Scientist: What surface of the target does this nanobody cover?

Colleague: A helix and neighbouring strands and loops on a colicin D domain-containing protein from the Pseudomonas syringae group. Structures and outcomes alike are computed, not measured, with each effect drawn from comparing predicted interfaces.

Scientist: Here are the sequences, numbered sequentially along each chain rather than by an antibody scheme.

Target: MFSVSLGLCKGSSGGAKGNSIAEELTNITQKQLDKKFKHASDFGVVTTKKNPQTLAQYESAIKTHMASTSTAQQGTYGFVKDSKVFFNSNTNNAVVLDASGNFVTGFKLSPGTQQFDNFIKNGVLR

Starting binder: QVQLVESGGALVQPGGSLRLSCAASGFTVRNSIMRWYRQAPGKEREWVAGMIVRKGYTSYEDSVKGRFTISRDDARNTVYLQMNSLKPEDTAVYYCNVYLLTDYWGQGTQVTVSS

Computed backbone of the complex, before any changes:
């Protein structure tokens, strides 16, 4: 068995780029992306029009969330067994993967809601 | 490896104050949701307070609101629990917690509020 260390990728543009293990392991199907497009505006996709271009923008936004250094795995999603929640503390956005790394959903947690308070209390999104 | 180390527990009189510390290693507190729990003798461990550390969103159990304050020092990778107006019913072992892939707990620090 081999451990693979992910090195930080350094771009020639003078900025350091880190690779997130979570981003590299995130599998996004077209079907699930389409199904969950209603949450795309939480991730900065500013249109409700669903077409190949806006779906590509949403997929890119999810991957950007997963690659962010402000995103950390924090808890589980109560509707999917063995799920993983990847929470970004800058945006309050969460992305949920199932046990196999497949994209399940993503949305913004709103301060003042029961969901937000429960997540702080026990780490379970419902 | 993830480690959490609590300190600052002591014997204090009712109405007194204490500040507990939770020093963390093996992960970045600033990117995490940090929690305090307590366990009184013969009772189940209960949640006391939590913080989404980066922007300081906090939530508290009703019985401690206005008396306890969770805070952090990002440079020291540490969170704190300031406990004011302490009551005998606050007597417990206090634990720091983070949930990543699983729950991680410190060893606990004893707080005793007694005359």
């Amino acid at each position: 068995m081999f451990s693979v260390s992910l090195g930080l990728c350094k771009g020639s543009s003078g900025g350091a780029k880190g690779n997130s293990i979570a981003e590299e392991l995130t599998n996004i199907t077209q079907k699930q992306l389409d199904k969950k497009f209603k949450h795309a505006s939480d991730f900065g996709v500013v249109t409700t029009k669903k077409n190949p271009q806006t779906l590509a923008q949403y997929e890119s936004a999810i991957k950007t969330h997963m690659a962010s250094t402000s995103t950390a795995q924090q808890g589980t999603y109560g509707f999917v067994k063995d799920s993983k929640v990847f929470f970004n503390s800058n945006t309050n956005n969460a992305v949920v993967l199932d046990a196999s790394g497949n994209f399940v959903t993503g949305f913004k947690l709103s301060p003042g809601t029961q969901q937000f308070d429960n997540f702080i209390k026990n780490g379970v999104l419902r | 490896q993830v480690q959490l180390v609590e300190s600052g527990g002591a014997l204090v009189q009712p109405g007194g104050s204490l500040r507990l510390s939770c020093a963390a290693s093996g992960f970045t507190v600033r990117n995490s949701i940090m929690r305090w729990y307590r366990q009184a003798p013969g009772k189940e461990r209960e949640w006391v307070a939590g913080m989404i550390v980066r922007k300081g969103y906090t939530s508290y159990e009703d019985s401690v609101k206005g008396r306890f304050t969770i805070s952090r020092d990002d440079a020291r990778n540490t969170v704190y629990l300031q406990m004011n107006s302490l009551k005998p019913e606050d007597t417990a072992v206090y634990y720091c917690n983070v949930y990543l892939l699983t729950d991680y707990w410190g060893q606990g620090t004893q707080v005793t509020v007694s005359s």

How do they meet?

Colleague: The binder's CDR1 spans target Thr69, Gln74 and the helix end around Lys121. CDR2 covers a hydrophobic patch formed by target Phe87, Phe116 and Ile120, plus polar loops beside it. CDR3 lies along target Gln73 to Thr76.

Scientist: Would ordering p.Ile33Tyr, in CDR1, give me a better binder?

Colleague: No, a far worse one is predicted. Binder Ile33 touches target Gln74 and Phe119, and its backbone hydrogen-bonds to Gln74. The variant has no reliable placement, perhaps because the ring is too bulky.

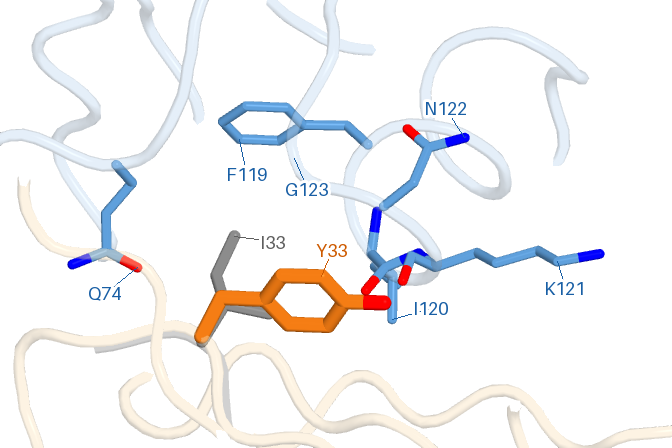
The p.Ile33Tyr variant laid onto the earlier pose near target Gln74 and Phe119, with the old side chain gray, the new orange and target residues blue. The close-ups each come from a single predicted structure, whose polar contacts are dashed; some don't hold up in repeat predictions, and the text doesn't count them.

Scientist: What would you expect from p.Asn31Gln, p.Ser32Met and p.Arg54Trp together?

Colleague: Expect much weaker binding. Binder Asn31 hydrogen-bonds to the backbone of target Thr69, Ser32 grazes target Gln74, and Arg54 hydrogen-bonds to target Ser70 and Ser89. No convincing complex emerges afterwards. Disrupting those bonds may matter, but no single swap can be blamed.

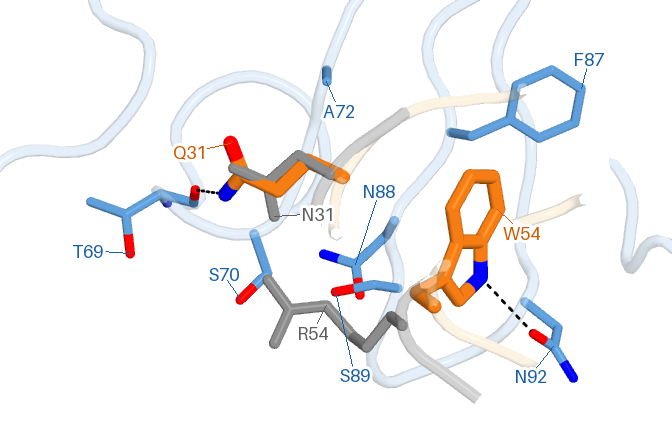
The p.Arg54Trp and p.Asn31Gln swaps near target Thr69, Ser70 and Ser89.

Scientist: Any binding benefit from p.Arg35Val, p.Ile52Ser and p.Leu101Thr?

Colleague: None, they're a large predicted liability. Binder Arg35 hydrogen-bonds to the backbone of target Phe119, Ile120 and Lys121, Ile52 covers the hydrophobic patch, and Leu101 meets target Gln73. The smaller replacements probably cannot cover the same ground, though their placement is uncertain.

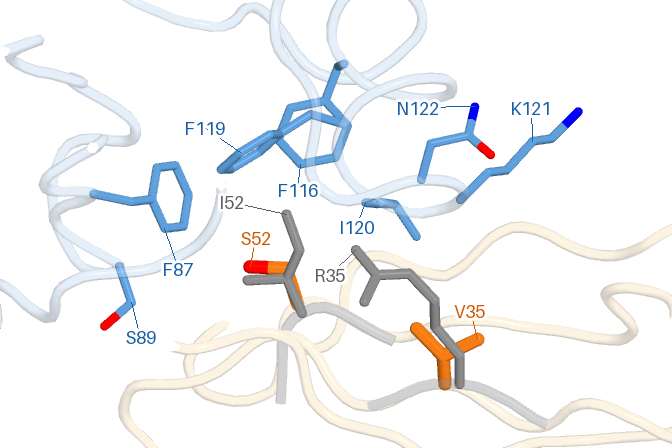
The p.Ile52Ser and p.Arg35Val swaps near target Phe87, Phe116 and Lys121.

Scientist: Would p.Arg54Ser alone give me a better binder?

Colleague: No, a far worse one, by prediction, with no dependable pose. Besides its hydrogen bonds, this CDR2 arginine lies against target Ser89 and Asn90. Serine may be too short to bridge that loop and target Ser70.

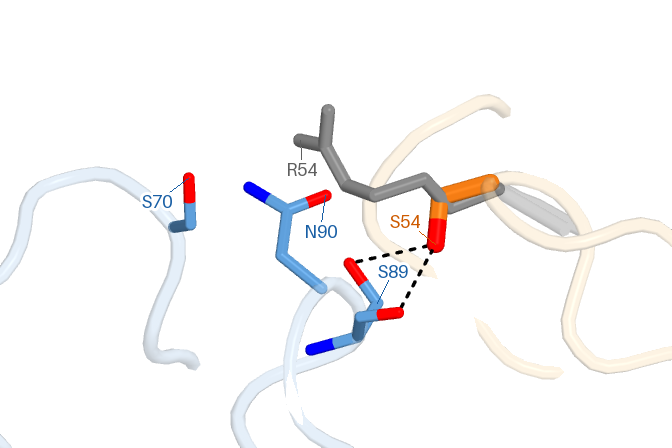
The p.Arg54Ser swap near target Ser70, Ser89 and Asn90.

Scientist: What should I expect from p.Ile52His?

Colleague: Weaker binding, likely. In CDR2, Ile52 nestles against target Phe87, Phe116 and Ile120, whereas the variant cannot be placed with confidence. A polar ring plausibly suits that greasy patch less well.

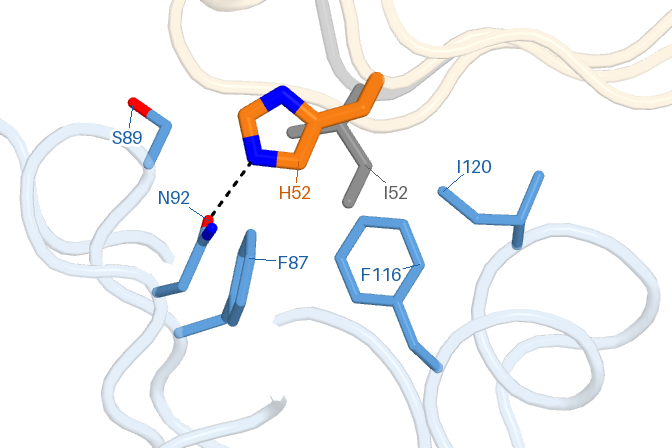
The p.Ile52His swap near target Phe87, Phe116 and Ile120.

Scientist: Any benefit from p.Asn31Leu, p.Tyr99Gln and p.Leu100Thr?

Colleague: Yes, a large predicted benefit, making this the best design so far. Binder position 31 trades its hydrogen bond to target Thr69 for packing against Ser70. In CDR3, Gln99 keeps tyrosine's contact with target Gly75 but loses Thr76, while Thr100 only skims the target, as leucine does. These contacts don't readily explain the gain, and all three swaps carry forward without individual credit.

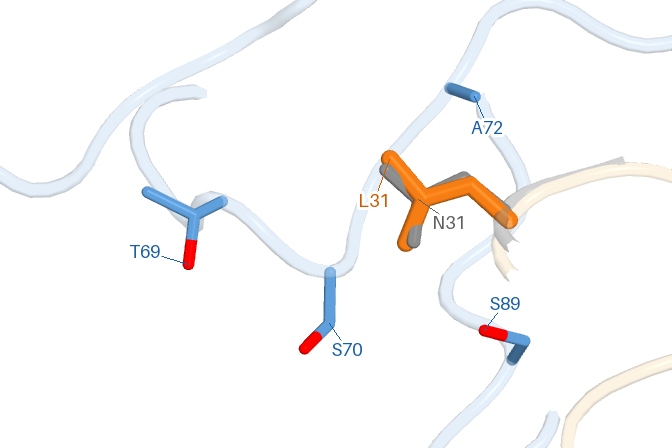
The p.Asn31Leu swap near target Thr69 and Ser70.

Scientist: Would adding p.Arg30Lys, p.Arg54Ser and p.Leu101Gln improve on that?

Colleague: No, the modelled binder is far worse, and it shifts position. Binder Ser54 hydrogen-bonds to target Ser89 but lacks arginine's contacts with target Ser70 and Asn90. Binder positions 30 and 101 make only glancing contact before and after. Since p.Arg54Ser also fares badly alone, it is the likeliest cause.

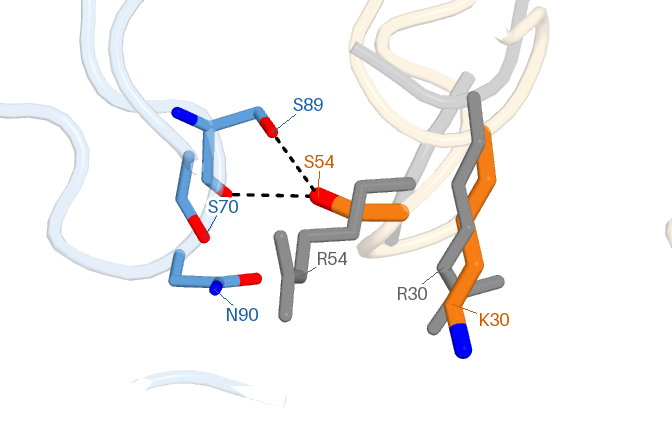
The p.Arg54Ser and p.Arg30Lys swaps near target Ser70, Ser89 and Asn90.

Scientist: What would you expect from p.Thr100Met?

Colleague: Expect stronger binding, probably, so it carries forward. Either side chain only brushes target Gln73 to Gly75, but binder Gln99 gains a backbone-to-backbone hydrogen bond with target Gly75. Methionine may act indirectly, by changing how CDR3 lies.

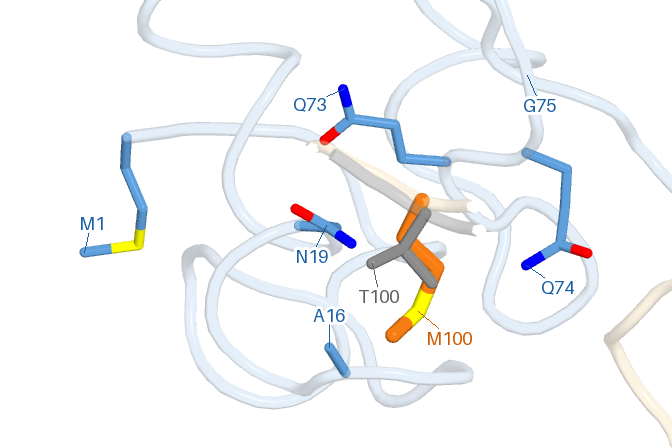
The p.Thr100Met swap near target Gln73, Gln74 and Gly75.

Scientist: Any benefit from p.Phe27Tyr, p.Arg35Phe and p.Tyr57Phe?

Colleague: None. Predicted binding is far weaker, with no trustworthy pose. Binder Phe27 has no consistent target contact, Tyr57 rests on target Pro111 and Phe116, and Arg35 bonds to the helix end. Phenylalanine's side chain cannot donate arginine's hydrogen bonds, a plausible cause that this variant doesn't isolate.

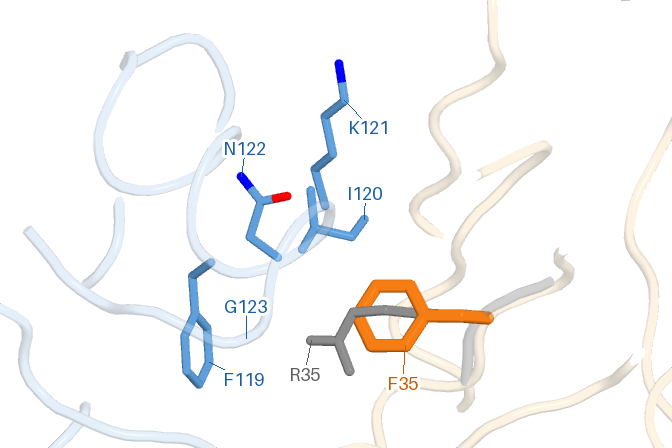
The p.Arg35Phe swap near target Phe119, Ile120 and Lys121.

Scientist: Would ordering p.Ile52Met give me a better binder?

Colleague: No, an equivalent one is predicted, so isoleucine stays. Methionine keeps target Phe87, Phe116 and Ile120 and adds Phe119, while binder Ile33 gains target Ile120. The patch seems to accept another hydrophobic chain without rewarding the extra contact.

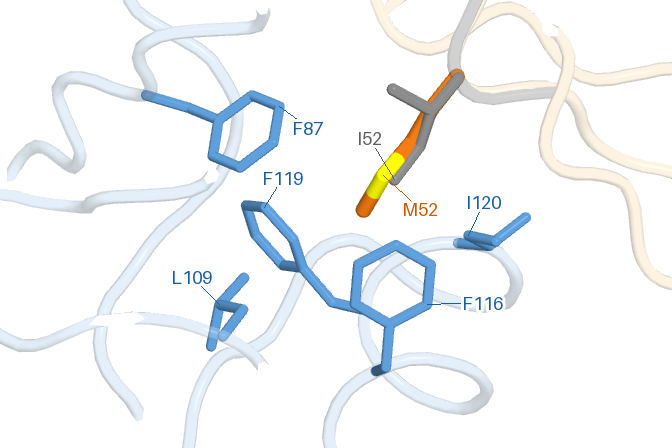
The p.Ile52Met swap near target Phe87, Phe116, Phe119 and Ile120.

Scientist: What would you expect with p.Leu31Met?

Colleague: Expect weaker binding. Both side chains meet target Ser70. Elsewhere, binder Arg35 gains contact with target Asn122, but binder Gln99 loses its backbone bond to target Gly75. That loss may contribute, though the contacts offer no clear explanation.

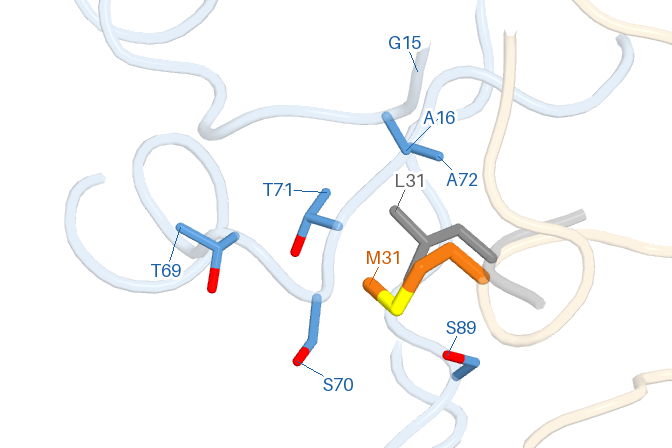
The p.Leu31Met swap near target Thr69, Ser70 and Ala72.

Scientist: Any binding benefit from p.Tyr57Thr?

Colleague: None, it's a large predicted liability. This CDR2 position keeps target Phe116 but loses Pro111, and binder Arg35 no longer lies against target Lys121. Binder Ile33 gains target Phe87, and binder Tyr37 hydrogen-bonds to target Lys121's backbone, but these apparently cannot replace the ring's broad coverage.

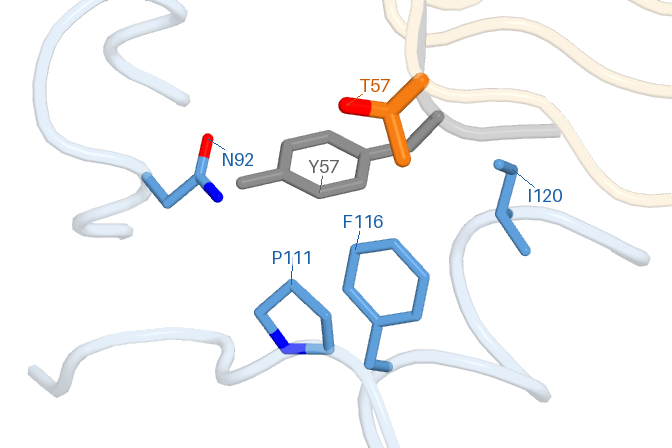
The p.Tyr57Thr swap near target Pro111 and Phe116.

Scientist: Would p.Ser32Tyr give me a better binder than I have now?

Colleague: Yes, a better one is predicted, and it becomes the best design so far. Where serine grazes target Gln74, tyrosine lies against both Ala72 and Gln74, plausibly filling unused space beside CDR1. The binder resettles: its Leu31 backbone hydrogen-bonds to target Gln74, its Ile33 reaches target Ile120, and its Arg35 meets target Asn122. Binder Gln99 loses both its bond and its packing with target Gly75, so those seem dispensable.

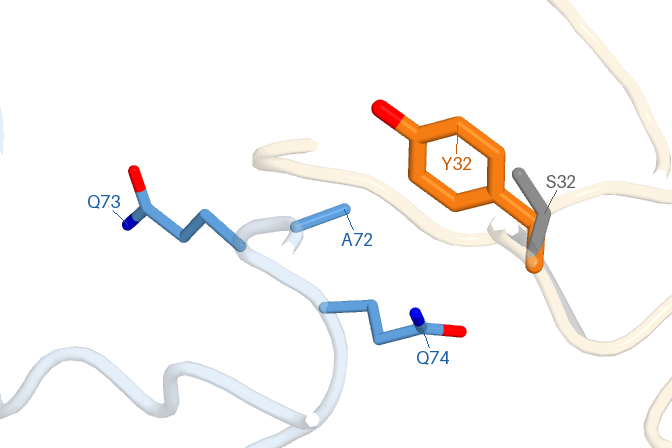
The p.Ser32Tyr swap near target Ala72 and Gln74.

Scientist: What should I expect from p.Tyr32Trp?

Colleague: Expect roughly unchanged binding, so tyrosine stays. Tryptophan covers the same target residues, Ala72 and Gln74, suggesting that an aromatic face matters more than tyrosine's hydroxyl.

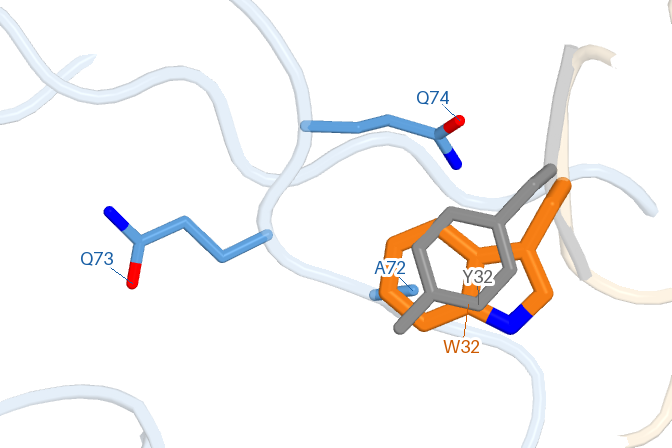
The p.Tyr32Trp swap near target Ala72 and Gln74.

Scientist: Any benefit from p.Tyr32Met, p.Gly50Asp and p.Leu101Glu?

Colleague: None. Computed binding is far weaker, and the pose is unresolved. The swaps remove the ring over target Ala72 and Gln74, and put acids where binder Gly50 skims target Ile120 and binder Leu101 meets target Gln73. Lost packing or buried charge could be responsible.

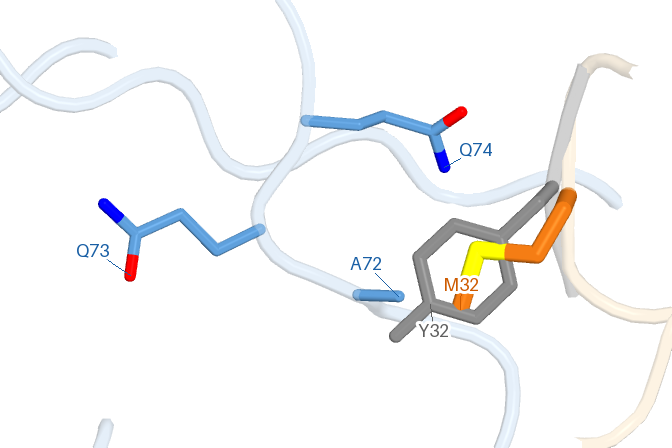
The p.Tyr32Met swap, with the variant laid onto the earlier pose, near target Ala72 and Gln74.

Scientist: Would p.Gly50Ile alone give me a better binder?

Colleague: No, a far worse one is predicted, with no credible placement. Gly50, in CDR2, only just reaches target Ile120. A branched side chain might crowd that residue or the binder's own neighbouring side chains.

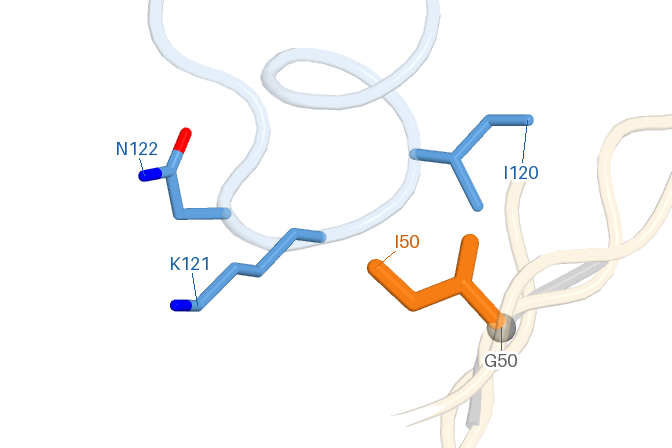
The p.Gly50Ile variant laid onto the earlier pose near target Ile120 and Lys121.

Scientist: What would you expect from p.Gly50Pro?

Colleague: Expect much weaker binding. Proline makes fuller contact with target Ile120, but binder Ser59 loses that residue and binder Arg35 loses target Asn122. Glycine's small size or backbone freedom may be what lets its neighbours fit.

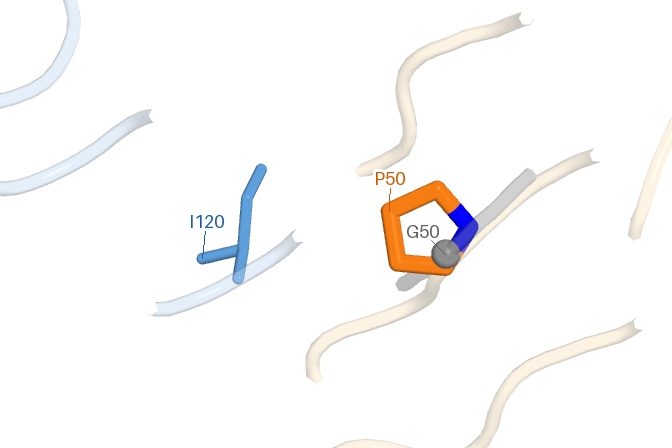
The p.Gly50Pro swap near target Ile120.

Scientist: Which design comes out best overall?

Colleague: The one carrying p.Asn31Leu, p.Ser32Tyr, p.Tyr99Gln and p.Leu100Met relative to the start. It is predicted to bind far better, with a confidently modelled interface.

Final binder: QVQLVESGGALVQPGGSLRLSCAASGFTVRLYIMRWYRQAPGKEREWVAGMIVRKGYTSYEDSVKGRFTISRDDARNTVYLQMNSLKPEDTAVYYCNVQMLTDYWGQGTQVTVSS

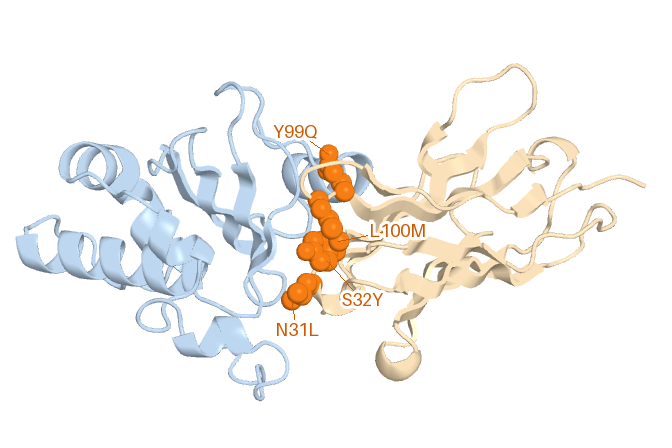
The whole final complex, with the target pale blue, the binder pale orange and side chains that differ from the start as orange spheres.

Scientist: So what does this target want from a binder?

Colleague: The predictions favor a hydrophobic centre flanked by hydrogen bonds. In the centre, they favor binder Ile33 against target Phe119 and Ile120, isoleucine or methionine at binder position 52 over the hydrophobic patch, and binder Tyr57 across target Pro111 and Phe116. On the flanks, binder Arg54 bridges target Ser70 and Ser89, and binder Arg35 bonds to the helix backbone, though no variant changes it alone.

They also favor tyrosine or tryptophan at binder position 32 beside target Ala72 and Gln74, leucine over methionine at binder position 31, and methionine over threonine at 100. In the binder, they argue against replacing Gly50, putting a bulky ring at 33, making 52 polar, or shortening 54 or 57, even when the swap brings new contacts.